The target is human serine protease inhibitor Kazal-type 9: IECAKQTKQMVDCSHYKKLPPGQQRFCHHMYDPICGSDGKTYKNDCFFCSKVKKTDGTLKFVHFGKC

The starting binder is a nanobody: QVQLVESGGALVQPGGSLRLSCAASGFTFSSAAMRWYRQAPGKEREWVAAINSAGDYTTYEDSVKGRFTISRDDARNTVYLQMNSLKPEDTAVYYCAAKTYYYDESRGRGGSKTHWGQGTQVTVSS

Here is the predicted structure of the unmutated complex.
């Protein structure tokens, strides 16, 4: 689906696969915001990708920057 | 070591055009999405445009849609911003940005770092 492809090509959440399964994700706190399809501003890609995984991929990338 | 070097900023009259360039090194350019940001005096840095790693998808902040075009040349490790119909409100320092990723083995966690160039000044004034 085009939206899912666009999300992958702009924000690479697969990089976070290196975290052990079931472990708490500790995100860096550098501010580099992403606007999600849920209308929320995520502090950076680590927070965005964590939510993408929790929602089984229903959360999509909209644009960089605040919503 | 990641380096991003912007160029092409100038003083132009309203309605004019400029093409900004960003030469990149120190990471796999063809695998990275590239972005342009700008920061006007007294304002926060704001996102302007992005292009995916494949170069087949672009997205823009609303105020620049139809006037600015982002593109990339993977053979030259360079991303461009073509700016047309420039307005005084486009006056800003323009930055390109790229993200690299790391894994902190001591803490078992991944992360990313956003790299910025030094910026190039665009001034739109009569």
């Amino acid at each position: 689906i085009e939206c899912a492809k666009q999300t992958k090509q702009m924000v690479d959440c697969s990089h976070y696969k290196k975290l052990p399964p079931g472990q708490q994700r500790f995100c860096h706190h550098m501010y580099d915001p992403i606007c999600g399809s849920d209308g929320k501003t995520y502090k950076n890609d680590c927070f965005f990708c964590s939510k993408v995984k929790k929602t089984d991929g229903t959360l999509k990338f909209v644009h960089f920057g605040k919503c | 070591q990641v380096q991003l070097v912007e160029s092409g900023g100038a003083l132009v009259q309203p309605g004019g055009s400029l093409r900004l360039s960003c030469a990149a090194s120190g990471f796999t350019f063809s695998s990275a999405a590239m972005r342009w940001y700008r920061q006007a005096p007294g304002k926060e840095r704001e996102w302007v445009a992005a292009i995916n790693s494949a170069g087949d998808y672009t997205t823009y902040e609303d105020s620049v849609k139809g006037r600015f075009t982002i593109s990339r040349d993977d053979a030259r490790n360079t991303v461009y911003l073509q700016m047309n119909s420039l307005k005084p409100e486009d006056t800003a320092v323009y930055y390109c940005a790229a993200k690299t990723y790391y894994y902190d083995e001591s803490r078992g966690r991944g992360g990313s770092k956003t790299h910025w160039g030094q910026g190039t000044q665009v001034t739109v004034s009569s």

Numbering runs sequentially along each chain, not by an antibody scheme. The site combines acidic and hydrophobic patches. Target D32 meets binder R35, Y37, K99 and T114, and target D45 meets binder K99 and S112. Target M10 and F64 lie against the binder's CDR2 and neighbouring residues, while CDR3 reaches target H15, F26 and H28.

All structures and binding effects here are computed, and none has been tested by experiment. Each mutant is made from and compared with the baseline, the best design so far.

## Mutant 1

Binder T114 hydrogen-bonds to and packs against target D32. What does T to H at position 114 do?

Predicted affinity falls, and no reliable pose emerges. A ring may fit poorly where a small hydroxyl meets the carboxylate.

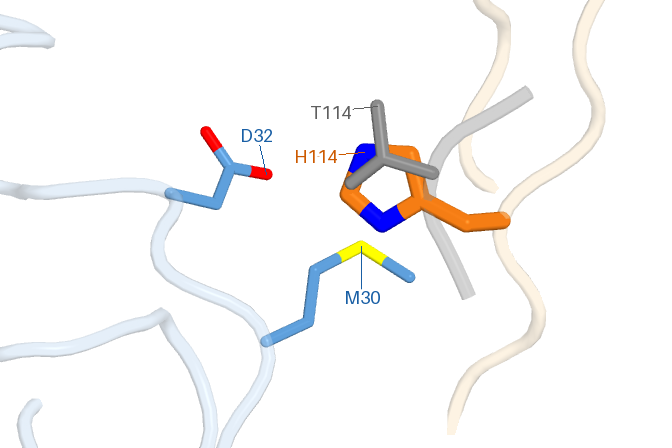
T to H at position 114 near target M30 and D32, with the old side chain gray, the new one orange and target residues blue. Dashes in these pictures mark polar contacts in a single prediction; the discussion ignores those that don't recur across predictions.

## Mutant 2

Binder R35 and K99 form salt bridges to target D32, K99 also pairs with target D45, and binder G110 grazes target Y16. What follows from R to W at position 35, K to H at position 99 and G to Y at position 110?

The combination is predicted to be harmful. Its placement is uncertain, but removing two positive charges from an acidic patch is a plausible cause.

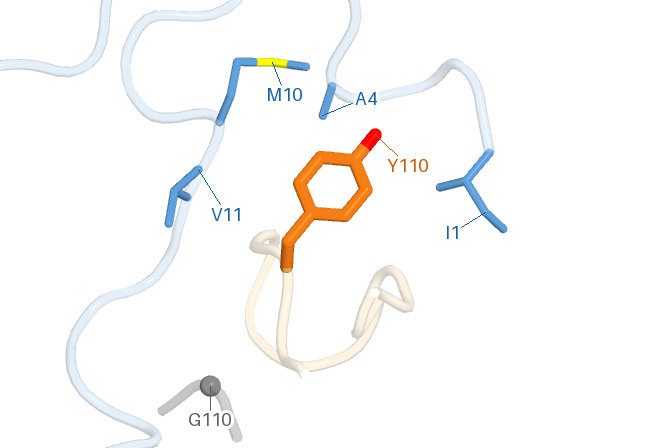
G to Y at position 110 with target I1, A4, M10 and V11, the old binder laid onto the new pose.

## Mutant 3

Binder R109 rests against target F26. How does R to I at position 109 fare?

Predicted binding is about unchanged, and the baseline stays. Arginine seems dispensable, though there is no dependable pose to show what isoleucine does.

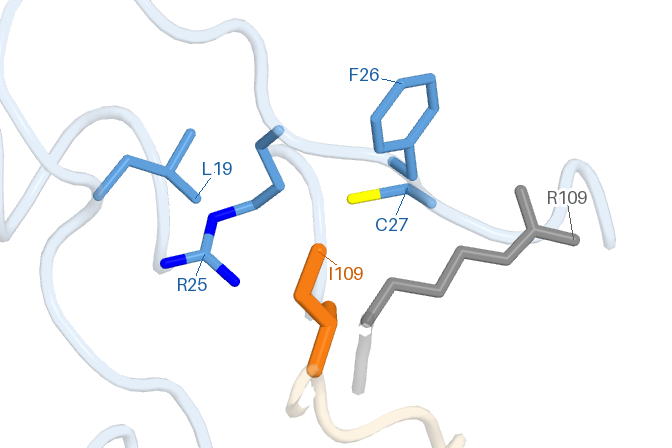
R to I at position 109 with target L19, R25, F26 and C27.

## Mutant 4

Binder Y103, in CDR3, has no steady target contact. Does Y to D at position 103 matter?

Predicted affinity rises, and this becomes the baseline. D103 only brushes target H15, so contacts explain little. An acid may suit the nearby basic target loop.

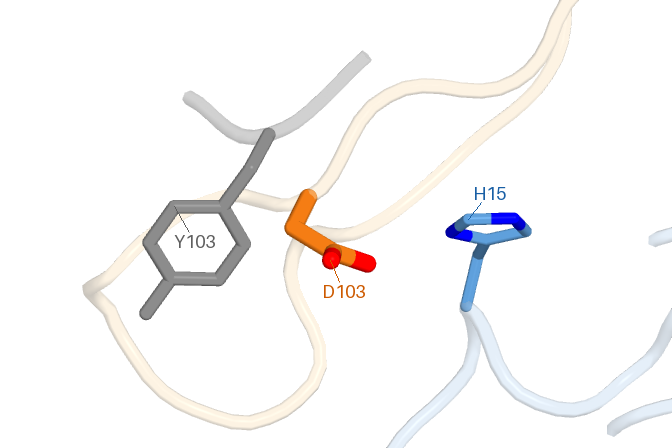
Y to D at position 103 with target H15, the old binder laid onto the new pose.

## Mutant 5

Binder I51 grazes target M10, the G108 backbone hydrogen-bonds to target R25, and S112 bonds to target D45. What about I to F at position 51, G to Y at position 108 and S to K at position 112?

Predicted binding is greatly reduced, with no trustworthy pose. All three add bulk, so crowding is possible, but none can be blamed individually.

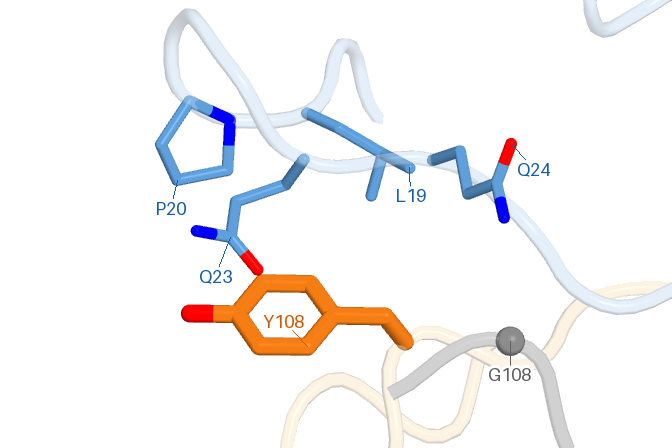
G to Y at position 108 with target L19, P20, Q23 and Q24, the old binder laid onto the new pose.

## Mutant 6

Binder K113 makes no lasting target contact. What comes of K to Y at position 113?

The edit is predicted to be harmless but is not kept. Tyrosine also finds no steady partner, although binder N52 gains a hydrogen bond to target Q6.

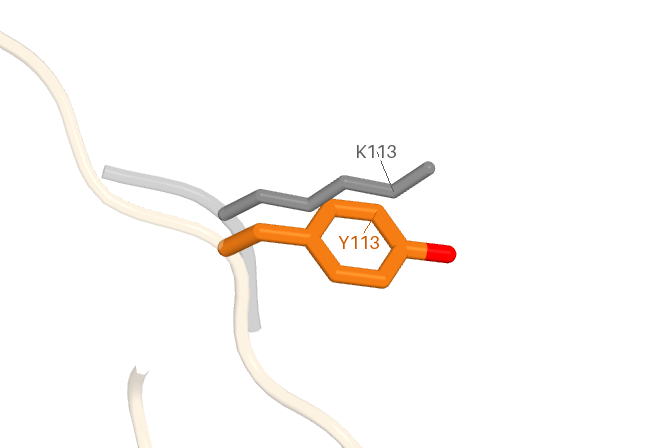
K to Y at position 113.

## Mutant 7

In this baseline, binder R109 has no steady partner. Does R to Y at position 109 change anything?

Predicted affinity holds level, and arginine stays. The ring only skims target H15, R25 and F26, while gains and losses in CDR2 may cancel.

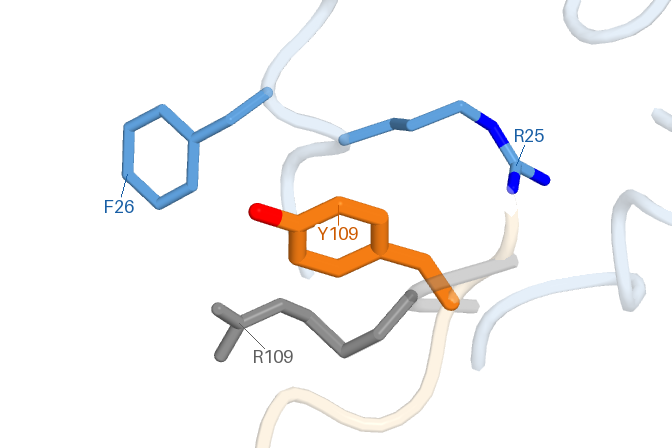
R to Y at position 109 with target R25 and F26.

## Mutant 8

Binder Y57 packs against target Q6 and M10, while binder S53 and G111 graze target Q9 and Y16 respectively. What happens with S to T at position 53, Y to W at position 57 and G to I at position 111?

The modelled interface deteriorates sharply, and the binder cannot be placed reliably. One or more of the larger side chains may not fit.

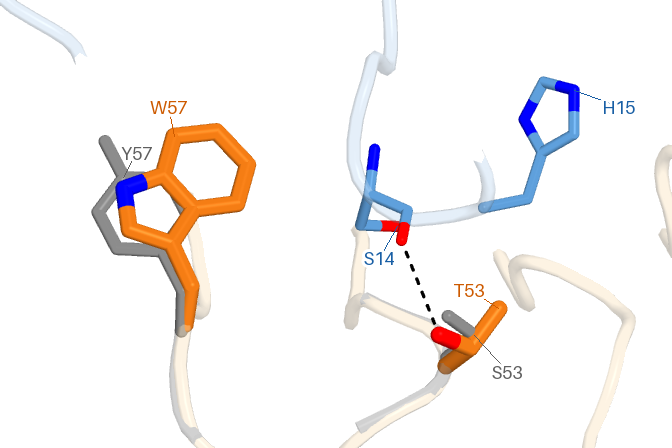
S to T at position 53 and Y to W at position 57 with target S14 and H15, the old binder laid onto the new pose.

## Mutant 9

Binder A33 lightly touches target Q9 and M10, while binder E105 and K113 lack steady contacts. What follows from A to T at position 33, E to D at position 105 and K to Y at position 113?

Predicted binding is greatly improved, and all three enter the baseline. In a shifted pose, T33 hydrogen-bonds to the target M10 backbone and packs against M10 and F64. Y113 meets target M30, D105 stays free, and binder D104 bonds to the target K17 backbone. Better hydrophobic coverage is a likely reason. Credit cannot be divided, though Y113 alone made no difference earlier.

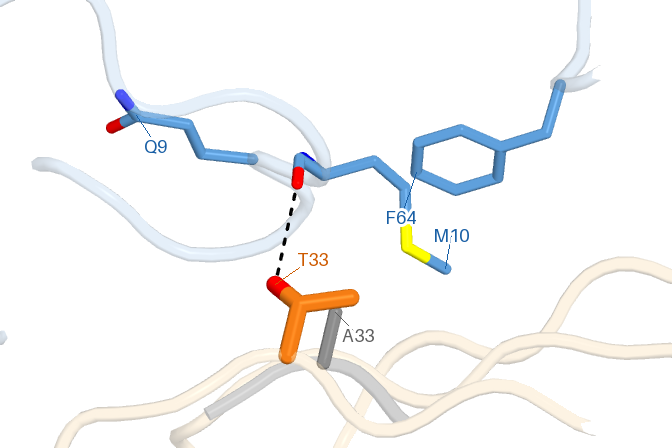
A to T at position 33 with target Q9, M10 and F64.

## Mutant 10

Binder A50 and N52 both lie against target M10, and A50 also meets target F64. Binder R107 skims target L19, Q23, Q24 and F26. How do A to F at position 50, N to Q at position 52 and R to F at position 107 fare?

Predicted affinity falls steeply, leaving no credible pose. The space occupied by A50 may be too small for a ring, but that edit is not isolated.

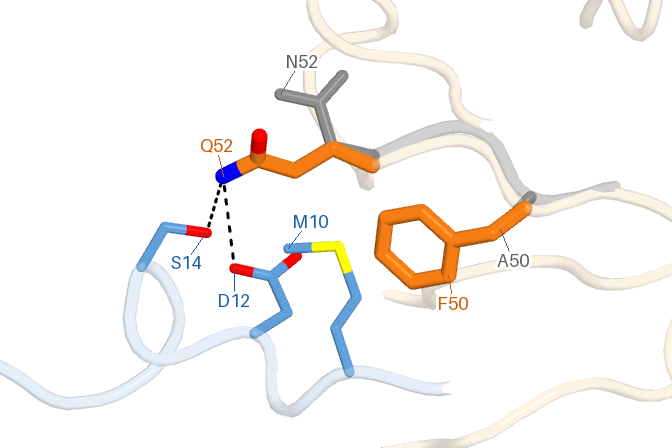
A to F at position 50 and N to Q at position 52 with target M10, D12 and S14, the old binder laid onto the new pose.

## Mutant 11

Binder K99 now pairs with target D32 and packs against D45. What does K to R at position 99 do?

It is predicted to be harmful. Arginine forms salt bridges to both acids, but binder Y113 loses target M30. The larger charged group may disturb nearby packing.

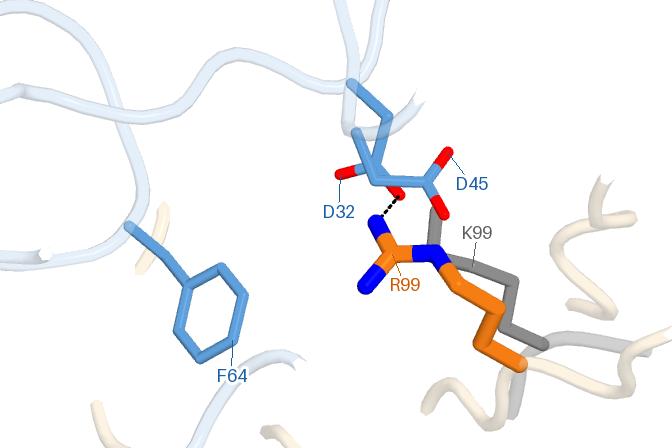
K to R at position 99 with target D32, D45 and F64.

## Mutant 12

Binder T33 bonds to the target M10 backbone and contacts M10 and F64. What about T to M at position 33?

Predicted binding is essentially unchanged, so threonine stays. Methionine keeps the packing without the hydrogen bond, suggesting that bond is optional. Elsewhere, binder Y37 loses its bond to target D32 and CDR2 gains contacts.

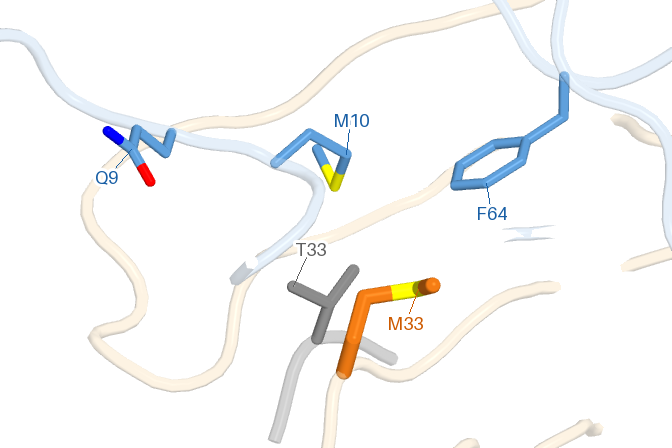
T to M at position 33 with target Q9, M10 and F64.

## Mutant 13

Binder Y113 lies against target M30. Does Y to L at position 113 matter?

The edit is predicted to be harmless and is not adopted. Leucine only grazes target M30, but binder T114 now packs there, perhaps compensating.

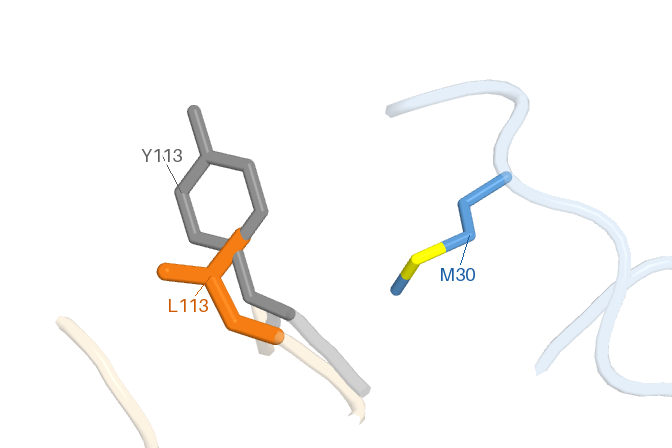
Y to L at position 113 with target M30.

## Mutant 14

Binder Y102 just reaches target H28. What comes of Y to Q at position 102?

The modelled interface deteriorates. Glutamine brushes target H15, and despite new CDR2 contacts, binder T59 and Y113 lose target M10 and M30 respectively. The ring may help shape CDR3.

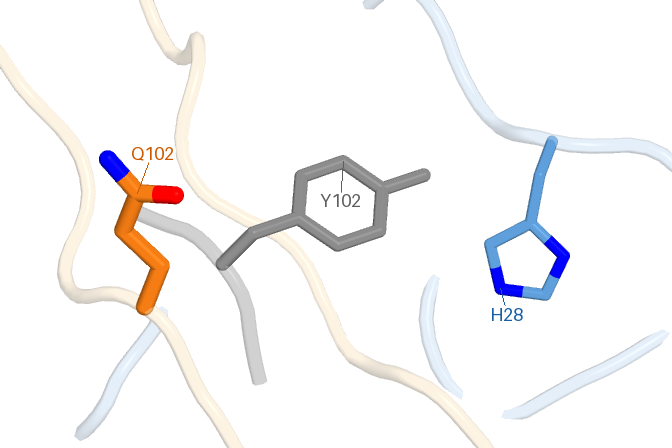
Y to Q at position 102 with target H28.

## Mutant 15

Binder S106 grazes target Q23. How does S to L at position 106 fare?

Predicted binding is reduced. Leucine makes the same faint contact, so the cause may be indirect: among other rearrangements, binder T33 loses target F64 and binder Y113 loses target M30.

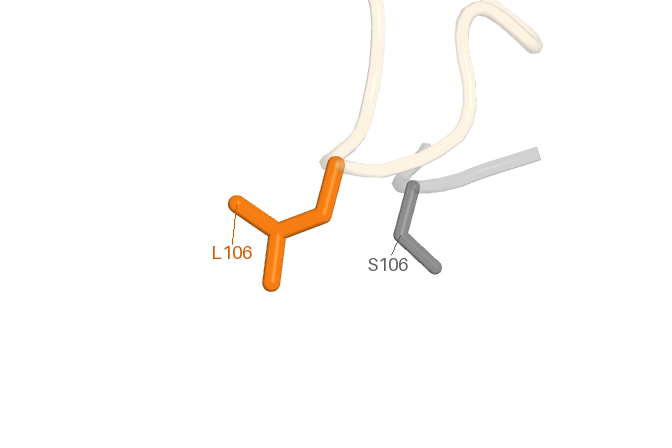
S to L at position 106.

## Mutant 16

Binder I51 has marginal contact with target M10. What does I to V at position 51 do?

It is predicted to be slightly helpful and joins the baseline. Valine touches target M10 just as lightly, so contacts do not explain the gain.

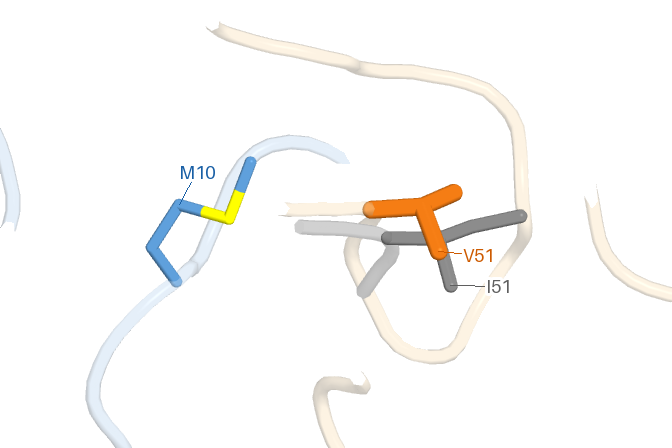
I to V at position 51 with target M10.

## Mutant 17

Binder R107 skims target L19, Q24 and F26. What happens with R to W at position 107?

Predicted affinity hardly moves, and the baseline stands. Tryptophan only brushes target Q24 and F26. Binder D105 replaces D104 at target K17, possibly an even trade.

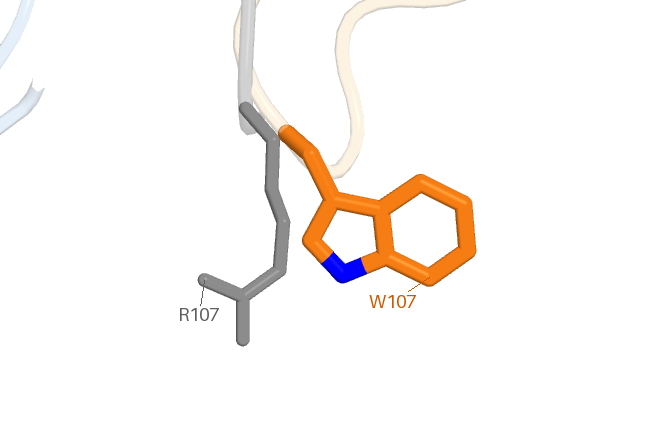
R to W at position 107.

## Mutant 18

Binder D104 bonds to target K17 and R25, binder R109 rests on target F26, and binder T114 bonds to target D32. What follows from D to V at position 104, R to A at position 109 and T to S at position 114?

Together they are predicted to be harmful. V104 still packs against target K17 but loses its hydrogen bond and salt bridge, and S114 scarcely reaches target D32. These losses may outweigh A109's new backbone bonds to target K17 and R25.

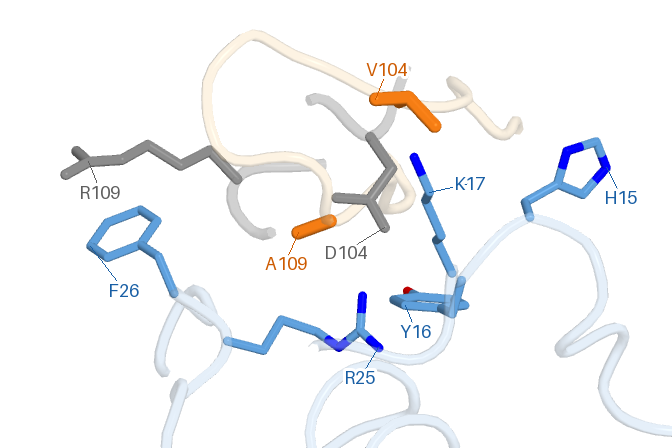
D to V at position 104 and R to A at position 109 with target H15, Y16, K17, R25 and F26.

## Mutant 19

Binder V51 grazes target M10, A54 grazes target T7, and G111 grazes target Y16 and H28. What about V to I at position 51, A to G at position 54 and G to S at position 111?

Predicted binding is about the same, and the edits are not kept. I51 still brushes target M10, and G54 has no steady contact. S111 hydrogen-bonds to and packs against target Y16, perhaps offset by binder D104 losing target K17 and R25.

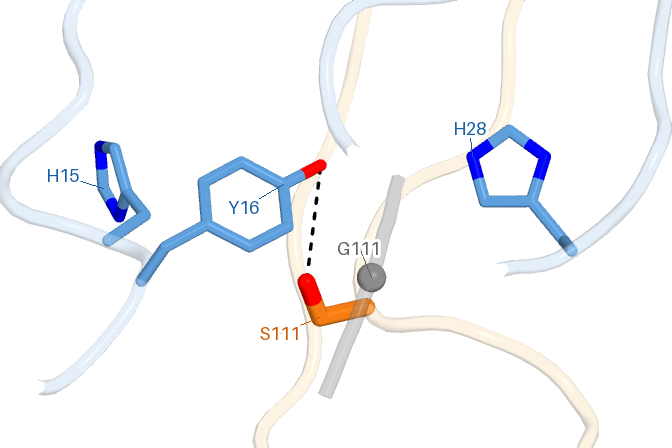
G to S at position 111 with target H15, Y16 and H28.

## What this target wants

The best design is mutant 16, with predicted binding far better than the start and a moderately confident modelled interface. It carries T33, V51, D103, D105 and Y113: QVQLVESGGALVQPGGSLRLSCAASGFTFSSATMRWYRQAPGKEREWVAAVNSAGDYTTYEDSVKGRFTISRDDARNTVYLQMNSLKPEDTAVYYCAAKTYYDDDSRGRGGSYTHWGQGTQVTVSS

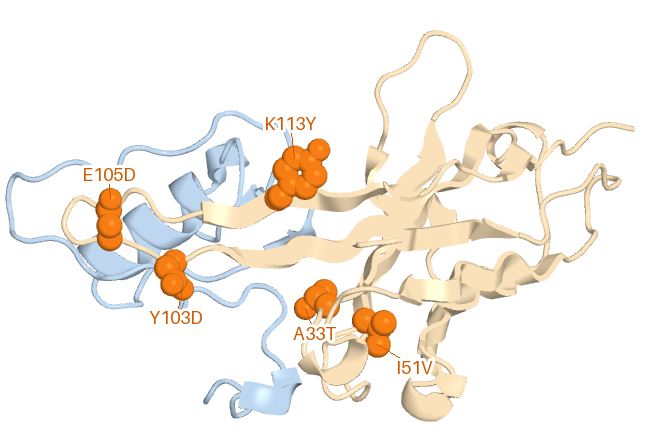
The final complex, target pale blue and binder pale orange, with side chains that differ from the start as orange spheres.

At target D32 and D45, the predictions favor positive binder R35 and K99, with lysine preferred at 99, supported by hydroxyls at Y37, S112 and T114. Over target M10 and F64, they favor packing from binder W47, A50, Y57 and either threonine or methionine at 33. In CDR3, they favor aspartate at 103, an acid facing target K17 and R25, and some packing against target M30. Binder positions 107 and 109 tolerate the single edits tried.

The predictions argue against histidine at binder position 114, glutamine at 102 and leucine at 106, even though the last two sites make little contact. They also disfavor combinations that remove charges facing the target's acids or add bulk at several small interface residues.